A binder for this site on the cytochrome c domain-containing protein faced a mixed chemical problem: helices and loops placed lysines, glutamines and acidic groups alongside methionine, leucine and valine. A nanobody had to cover nonpolar surface while accommodating groups that are costly to remove from water. All structures and binding changes described here were computational predictions, and none was checked by experiment.

The target sequence was: MRVRPPSRPAGRLAAAGLLLALWPALAQAGDPQAGKRKAGQCQTCHGMDGVAKIPQAPNLAGQQELYLKKALTDYKTGARRNEMMSLVAPALSEQDIDDLAAYYSAIPVEVKAPP

The starting nanobody was: QVQLVESGGGLVQPGGSLRLSCAASGRLLNVLVMNWVRQPPGKGLEWVSGIFLILNLATYADSVEGRFTIIRDNDKKMVYLQMTSLKTEDTAVYYCARTDLKSPEFVYEGQGTQVTVSS

A model of the two together, with the target as the first chain:
Amino acid sequence: MRVRPPSRPAGRLAAAGLLLALWPALAQAGDPQAGKRKAGQCQTCHGMDGVAKIPQAPNLAGQQELYLKKALTDYKTGARRNEMMSLVAPALSEQDIDDLAAYYSAIPVEVKAPP
Amino acid sequence: QVQLVESGGGLVQPGGSLRLSCAASGRLLNVLVMNWVRQPPGKGLEWVSGIFLILNLATYADSVEGRFTIIRDNDKKMVYLQMTSLKTEDTAVYYCARTDLKSPEFVYEGQGTQVTVSS
Repeated sequence: MRVRPPSRPAGRLAAAGLLLALWPALAQAGDPQAGKRKAGQCQTCHGMDGVAKIPQAPNLAGQQELYLKKALTDYKTGARRNEMMSLVAPALSEQDIDDLAAYYSAIPVEVKAPP
Repeated sequence: QVQLVESGGGLVQPGGSLRLSCAASGRLLNVLVMNWVRQPPGKGLEWVSGIFLILNLATYADSVEGRFTIIRDNDKKMVYLQMTSLKTEDTAVYYCARTDLKSPEFVYEGQGTQVTVSS
């Protein structure tokens, strides 16, 4: 009775190091402190605390950062239109959008379900 | 190039009134928002009020709502802050600040104007 064990090559070292080196460059988020300094024109309608000061503006406090980035980008490019935000957003750089989204999304919000 | 100069501060009793002025040299066409900010003694800057110029839309901090009013005079290139029912906590240096179409950050260049509310 002859049973030959299978030989298996050792050493599956994945090139995970190369993929990790690329990740930080793609994941650069905005700076919330820079966003706070840049929120000066936003606060007139949205507040520094992200609580809207006019009924036509949404609250921004604690909104998802990726949603804020998308909304600002869409106003900047014209994919989304609003009589107020279409005046503000075209002047914002990509870095300004990242910083503002980081600032407003980081504002803590407490949620209490209705009774 | 727009430069902003504040004036109209002074010493006033509680319950009194003052009108602050912000004189703009140059054209306001590149200015998106005109703001009033203040610095109370020993504290950081605090936003008071702002006007979105294209829409003529003014908003106010909760602490001044109903007591302060932004007023524009386009002919004189002036923005005013009419302050009434003044309180001791309104004591501060007041600055006018602008946000331009090409930059989201506040720009203020004046020395500010001192408002002191005391008996």

Numbering ran sequentially along each chain, without an antibody scheme. Each candidate carried one or more swaps in the binder and was compared with the baseline, the best design up to that point.

Thr59 to Glu, just after the CDR2 loop, was of interest because it greatly impaired predicted binding. Threonine had hydrogen-bonded to the backbone of target Thr44 and rested against target Thr44 and Lys53. The glutamate variant could not be placed reliably, suggesting that a longer, charged group did not fit, despite the nearby lysine.

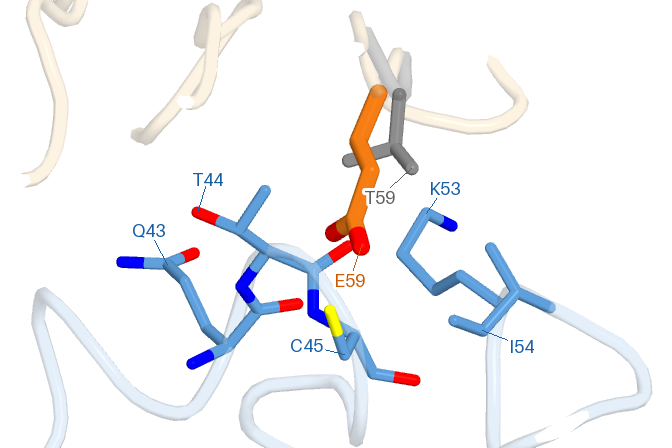
Thr59 to Glu is overlaid on the earlier pose near target Thr44 and Lys53, with the old side chain gray, the new one orange and target residues blue. In every panel, a dashed line is a polar contact in that particular model; the description keeps to bonds found in a majority of the models.

With Ser103 to Gln in CDR3, the modelled complex stayed about as stable as before. Neither side chain engaged the target consistently, and binder Phe52 lost its contact with target Leu87 at no evident cost. The baseline was kept.

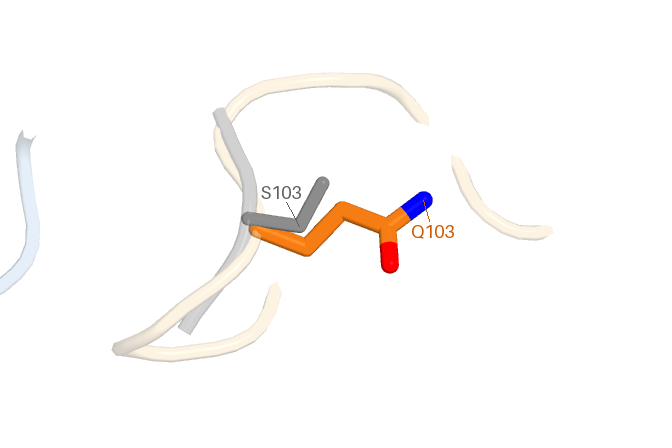
Ser103 to Gln is shown with no target residue close enough to draw.

When Leu55 to Phe was applied in CDR2, binding was predicted to strengthen. Leucine had met only target Met84, whereas the ring spanned target Glu83, Met84 and Leu87; binder Leu57 also gained contact with that methionine. Broader coverage of this largely nonpolar patch probably helped, and the candidate became the baseline.

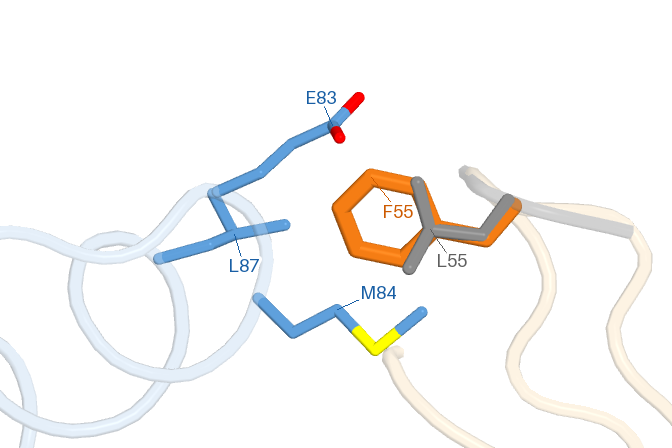
Leu55 to Phe is shown with target Glu83, Met84 and Leu87.

Gly50 to Asn, at the base of CDR2, merited attention because it sharply reduced predicted binding. Glycine had just grazed target Thr44, and no dependable arrangement emerged with asparagine. There was probably too little room for the added side chain.

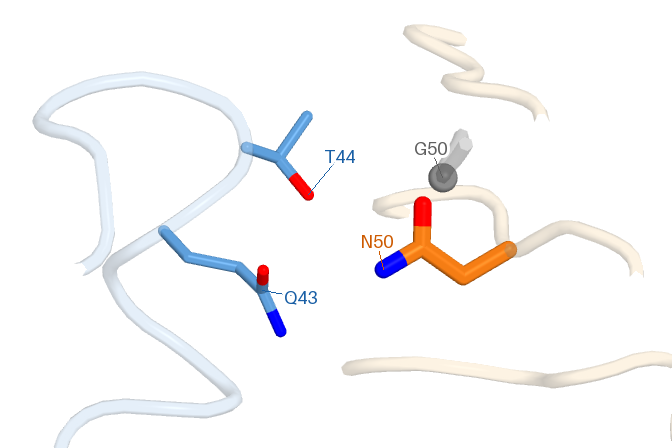
Gly50 to Asn is shown with target Gln43 and Thr44.

Owing to Val33 to Ile, Asn35 to Ser and Leu57 to Ile together, the modelled complex strengthened. Binder residue 33, in CDR1, still lay against target Gln41, residue 35 still skimmed target Thr44, and residue 57 kept target Met84 but released target Ile54. Binder Phe52 gained target Met84 and binder Phe106 gained target Gln41, while binder Glu105 lost target Arg37. No single swap could be credited, and all three were carried forward.

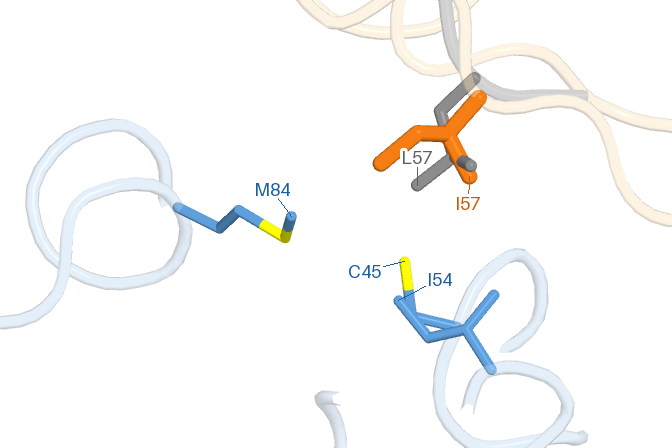
Leu57 to Ile is shown with target Cys45, Ile54 and Met84.

When Val107 to Lys was introduced in CDR3, binding was expected to remain about the same. Neither residue made lasting contact with the target, so the new charge presumably stayed in water. Valine was retained.

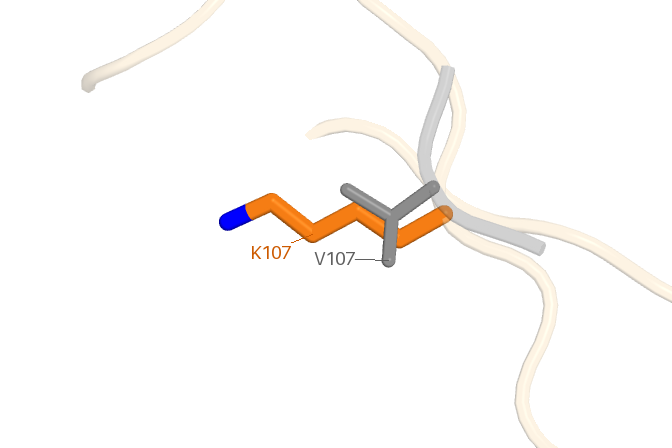
Val107 to Lys is shown with no target residue in drawing range.

Leu101 to Glu, also in CDR3, was worth a look because it improved predicted binding. Leucine had brushed target Ala91, and glutamate had no steady partner, but binder Glu105 regained target Arg37. The loop may have settled differently, or the acid may have suited the site's basic residues. The swap joined the baseline.

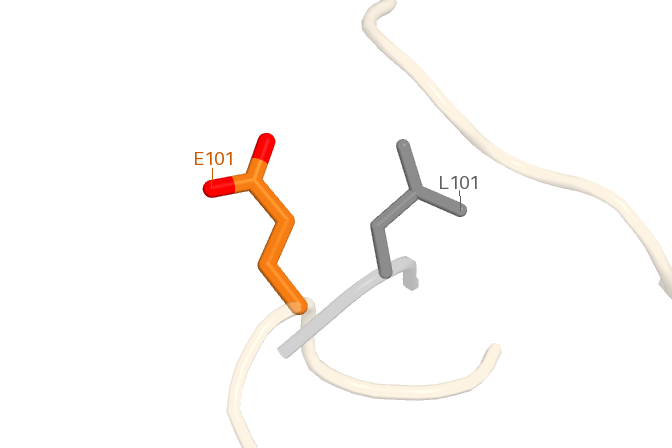
Leu101 to Glu is shown with the old binder overlaid on the new pose and no target residue close enough to draw.

Owing to Ile33 to Thr, Pro104 to Tyr and Glu105 to Trp, the computed complex weakened greatly. Threonine held target Gln41 only loosely. Tyrosine kept proline's contacts with target Lys38, Leu92 and Asp96 and added target Gln41, while tryptophan kept target Lys38 but gave up a salt bridge to target Arg37. Binder Leu32 and Phe52 also left target Leu87. New contacts elsewhere evidently did not compensate, and the loss could not be assigned to one swap.

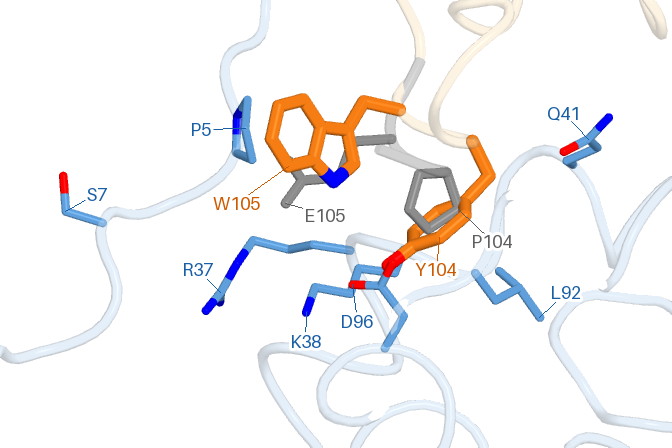
Pro104 to Tyr and Glu105 to Trp are shown with target Arg37, Lys38, Gln41, Leu92 and Asp96.

When Ile33 to Leu was applied, binding was predicted to weaken. Leucine preserved the contact with target Gln41 and added target Thr44, so lost contact was no explanation. Because the residues are isomers, shape probably mattered, with isoleucine's branch near the backbone fitting better.

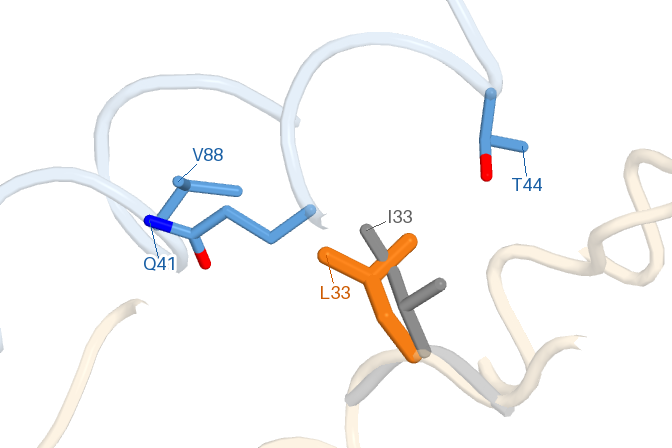
Ile33 to Leu is shown with target Gln41, Thr44 and Val88.

Ile57 to Met was of interest because it left predicted binding essentially unmoved. The flexible chain kept target Met84 and reached target Ile54, and binder Asp62 formed a salt bridge with target Lys53. These additions brought no clear benefit, and isoleucine stayed.

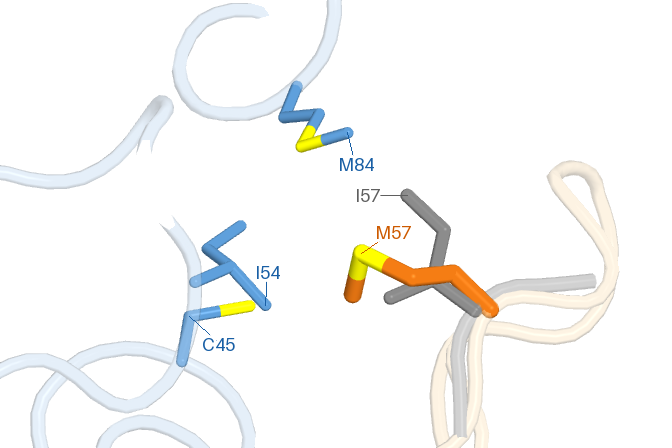
Ile57 to Met is shown with target Cys45, Ile54 and Met84.

Owing to Gly50 to Phe, the modelled complex became far weaker. Glycine had lightly touched target Thr44, whereas the variant found no convincing binding position. Together with the asparagine result, this pointed to a shortage of space, whether the side chain was polar or not.

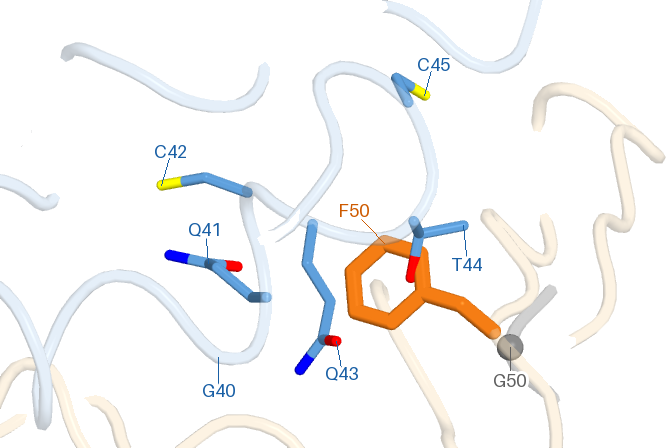
Gly50 to Phe is overlaid on the earlier pose near target Gln41, Gln43 and Thr44.

When Ile57 to Phe was made, binding was expected to weaken. Like methionine, the ring kept target Met84 and added target Ile54, and binder Asp62 paired with target Lys53. The binder's own Ile54 also reached target Leu87. These gains did not explain the decline, although a rigid ring may have been harder to accommodate than an aliphatic chain.

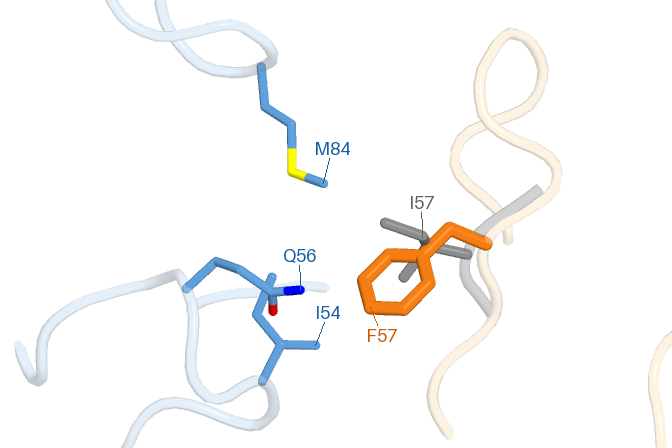
Ile57 to Phe is shown with target Ile54, Gln56 and Met84.

Ile33 to Ser merited attention because it impaired predicted binding. Serine scarcely reached target Gln41, on which isoleucine had rested. Despite gains elsewhere, binder Leu32 lost target Leu87 and Val88, and binder Phe52 lost target Met84. Isoleucine therefore seemed to help position its neighbours as well.

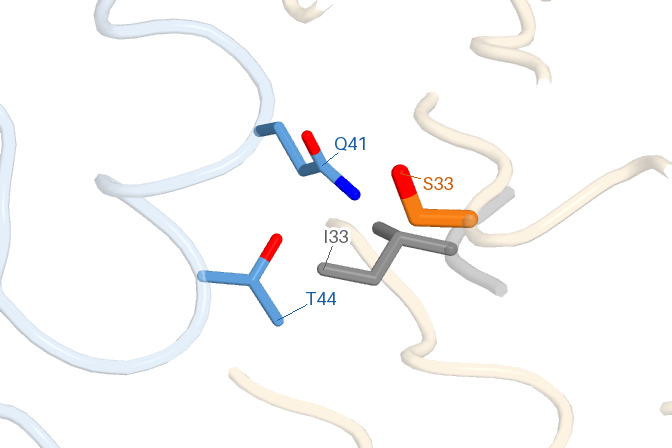
Ile33 to Ser is shown with target Gln41 and Thr44.

Owing to Phe52 to Ala in CDR2, the computed complex weakened severely. The ring had covered target Met84, Leu87 and Val88, whereas alanine merely grazed target Thr44. The binder shifted and its Leu32 left target Leu87, suggesting that the ring anchored it on the nonpolar patch.

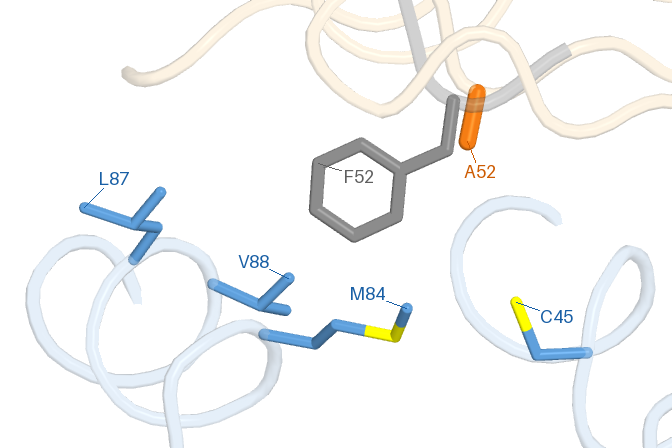
Phe52 to Ala is shown with target Met84, Leu87 and Val88.

When Asn30 to Asp was applied in CDR1, binding was predicted to strengthen. Neither residue touched the target steadily, so contacts did not account for the gain; longer-range attraction to basic target residues was one possibility. This candidate became the baseline.

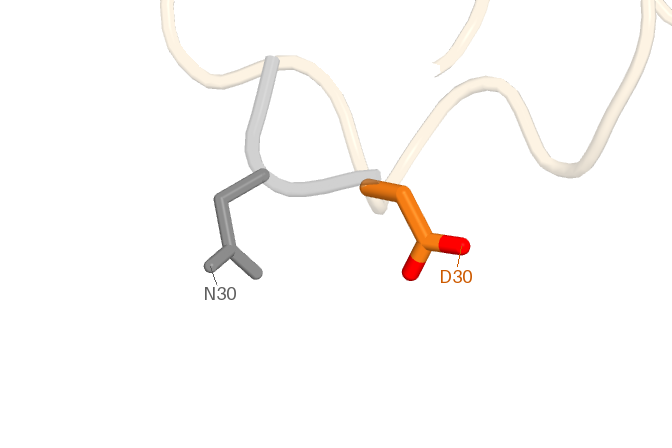
Asn30 to Asp is shown with no target residue near enough to draw.

The combination of Phe55 to Met, Ser103 to Asn and Val107 to Gln was worth a look because it reduced predicted binding. Methionine only skimmed target Glu83 and Met84 and missed target Leu87, while binder Ile57 lost target Met84. Binder residue 103 gave up a faint touch on target Ala91, and residue 107 remained unengaged. Loss of the ring was a plausible cause but was not isolated.

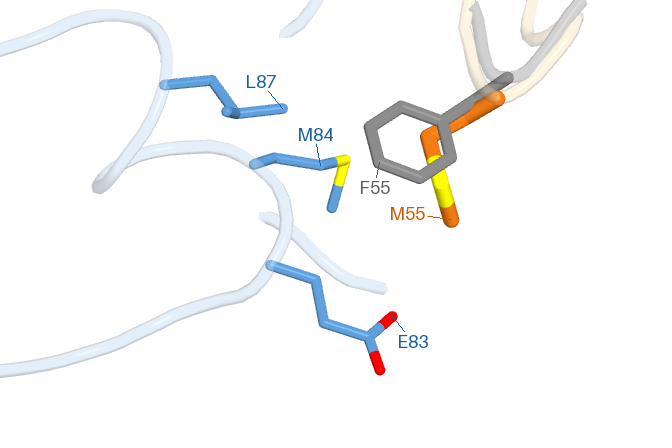
Phe55 to Met is shown with target Glu83, Met84 and Leu87.

Owing to Thr59 to Glu, now made on the updated baseline, the modelled complex again weakened greatly. Threonine had still hydrogen-bonded to the backbone of target Thr44, and glutamate again left the placement uncertain. Improvements elsewhere had apparently not relaxed this constraint.

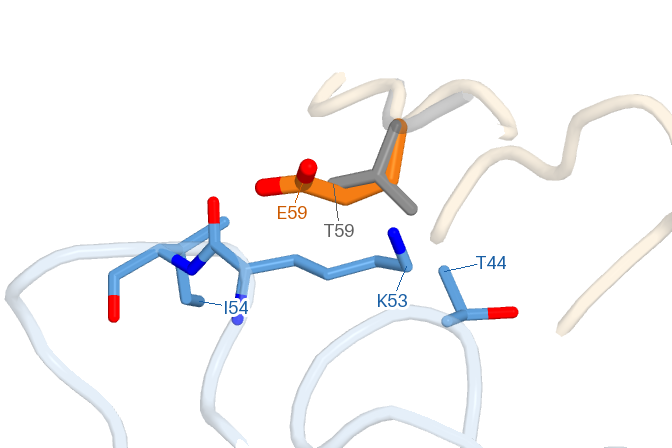
Thr59 to Glu is overlaid on the earlier pose near target Thr44, Lys53 and Ile54.

When Phe106 to Ser was introduced in CDR3, binding was expected to persist largely unchanged. The ring had lain against target Gly40 and Gln41, while serine just brushed the glycine. Covering this more polar stretch apparently contributed little, though the baseline kept phenylalanine.

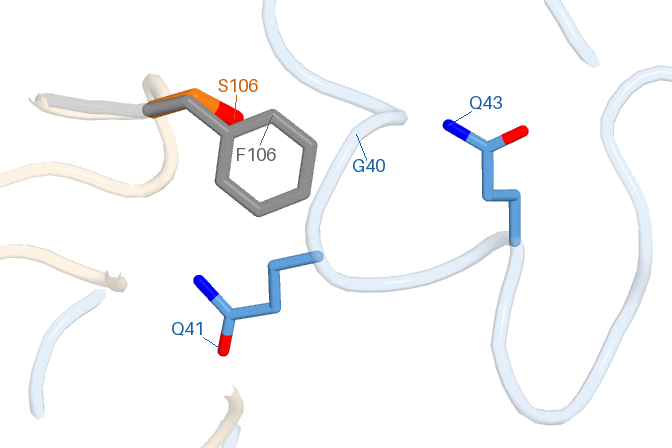
Phe106 to Ser is shown with target Gly40, Gln41 and Gln43.

Pro104 to Asp was of interest because it impaired predicted binding. Proline had nestled against target Lys38, Leu92 and Asp96; aspartate kept only the last, bringing like charges together. Repulsion and lost packing probably outweighed a salt bridge gained between binder Glu105 and target Arg37.

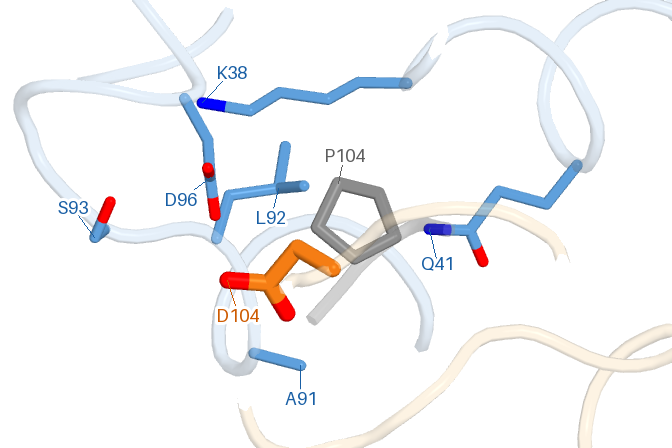
Pro104 to Asp is shown with target Lys38, Leu92 and Asp96.

The best design overall combined Asn30 to Asp, Val33 to Ile, Asn35 to Ser, Leu55 to Phe, Leu57 to Ile and Leu101 to Glu. It was predicted to bind far better than the starting nanobody, through a confidently modelled interface.

Its sequence was: QVQLVESGGGLVQPGGSLRLSCAASGRLLDVLIMSWVRQPPGKGLEWVSGIFLIFNIATYADSVEGRFTIIRDNDKKMVYLQMTSLKTEDTAVYYCARTDEKSPEFVYEGQGTQVTVSS

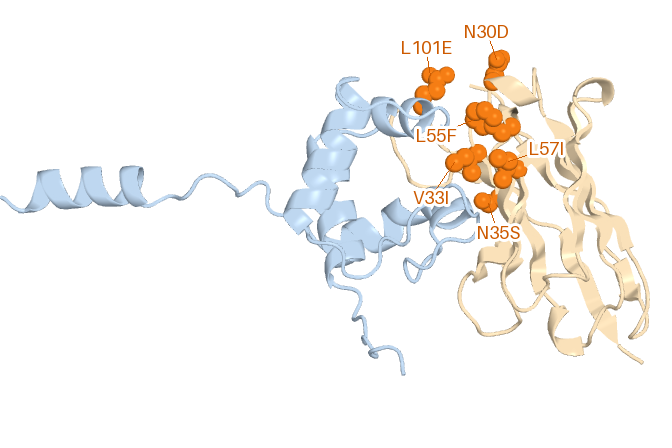
The whole final complex is shown with the target pale blue, the binder pale orange and side chains that differ from the start as orange spheres.

The predictions favored aromatic rings at binder positions 52 and 55 over the nonpolar patch of target Met84, Leu87 and Val88, flanked by binder Leu32 and by isoleucine or methionine at 57. Near target Thr44 they favored glycine at binder position 50 and a hydrogen-bonding threonine at 59, while binder Trp47 and the backbone of binder Tyr60 held target Lys53. Isoleucine suited binder position 33 against target Gln41, and proline suited 104 against target Lys38, Leu92 and Asp96. Acids helped at binder positions 30 and 101 without steady contact, whereas 103, 106 and 107 tolerated the single swaps tried. The changes to avoid in the binder, by these predictions, were added bulk at 50, loss of the ring at 52, phenylalanine at 57, leucine or serine at 33, and an acid at 59 or 104.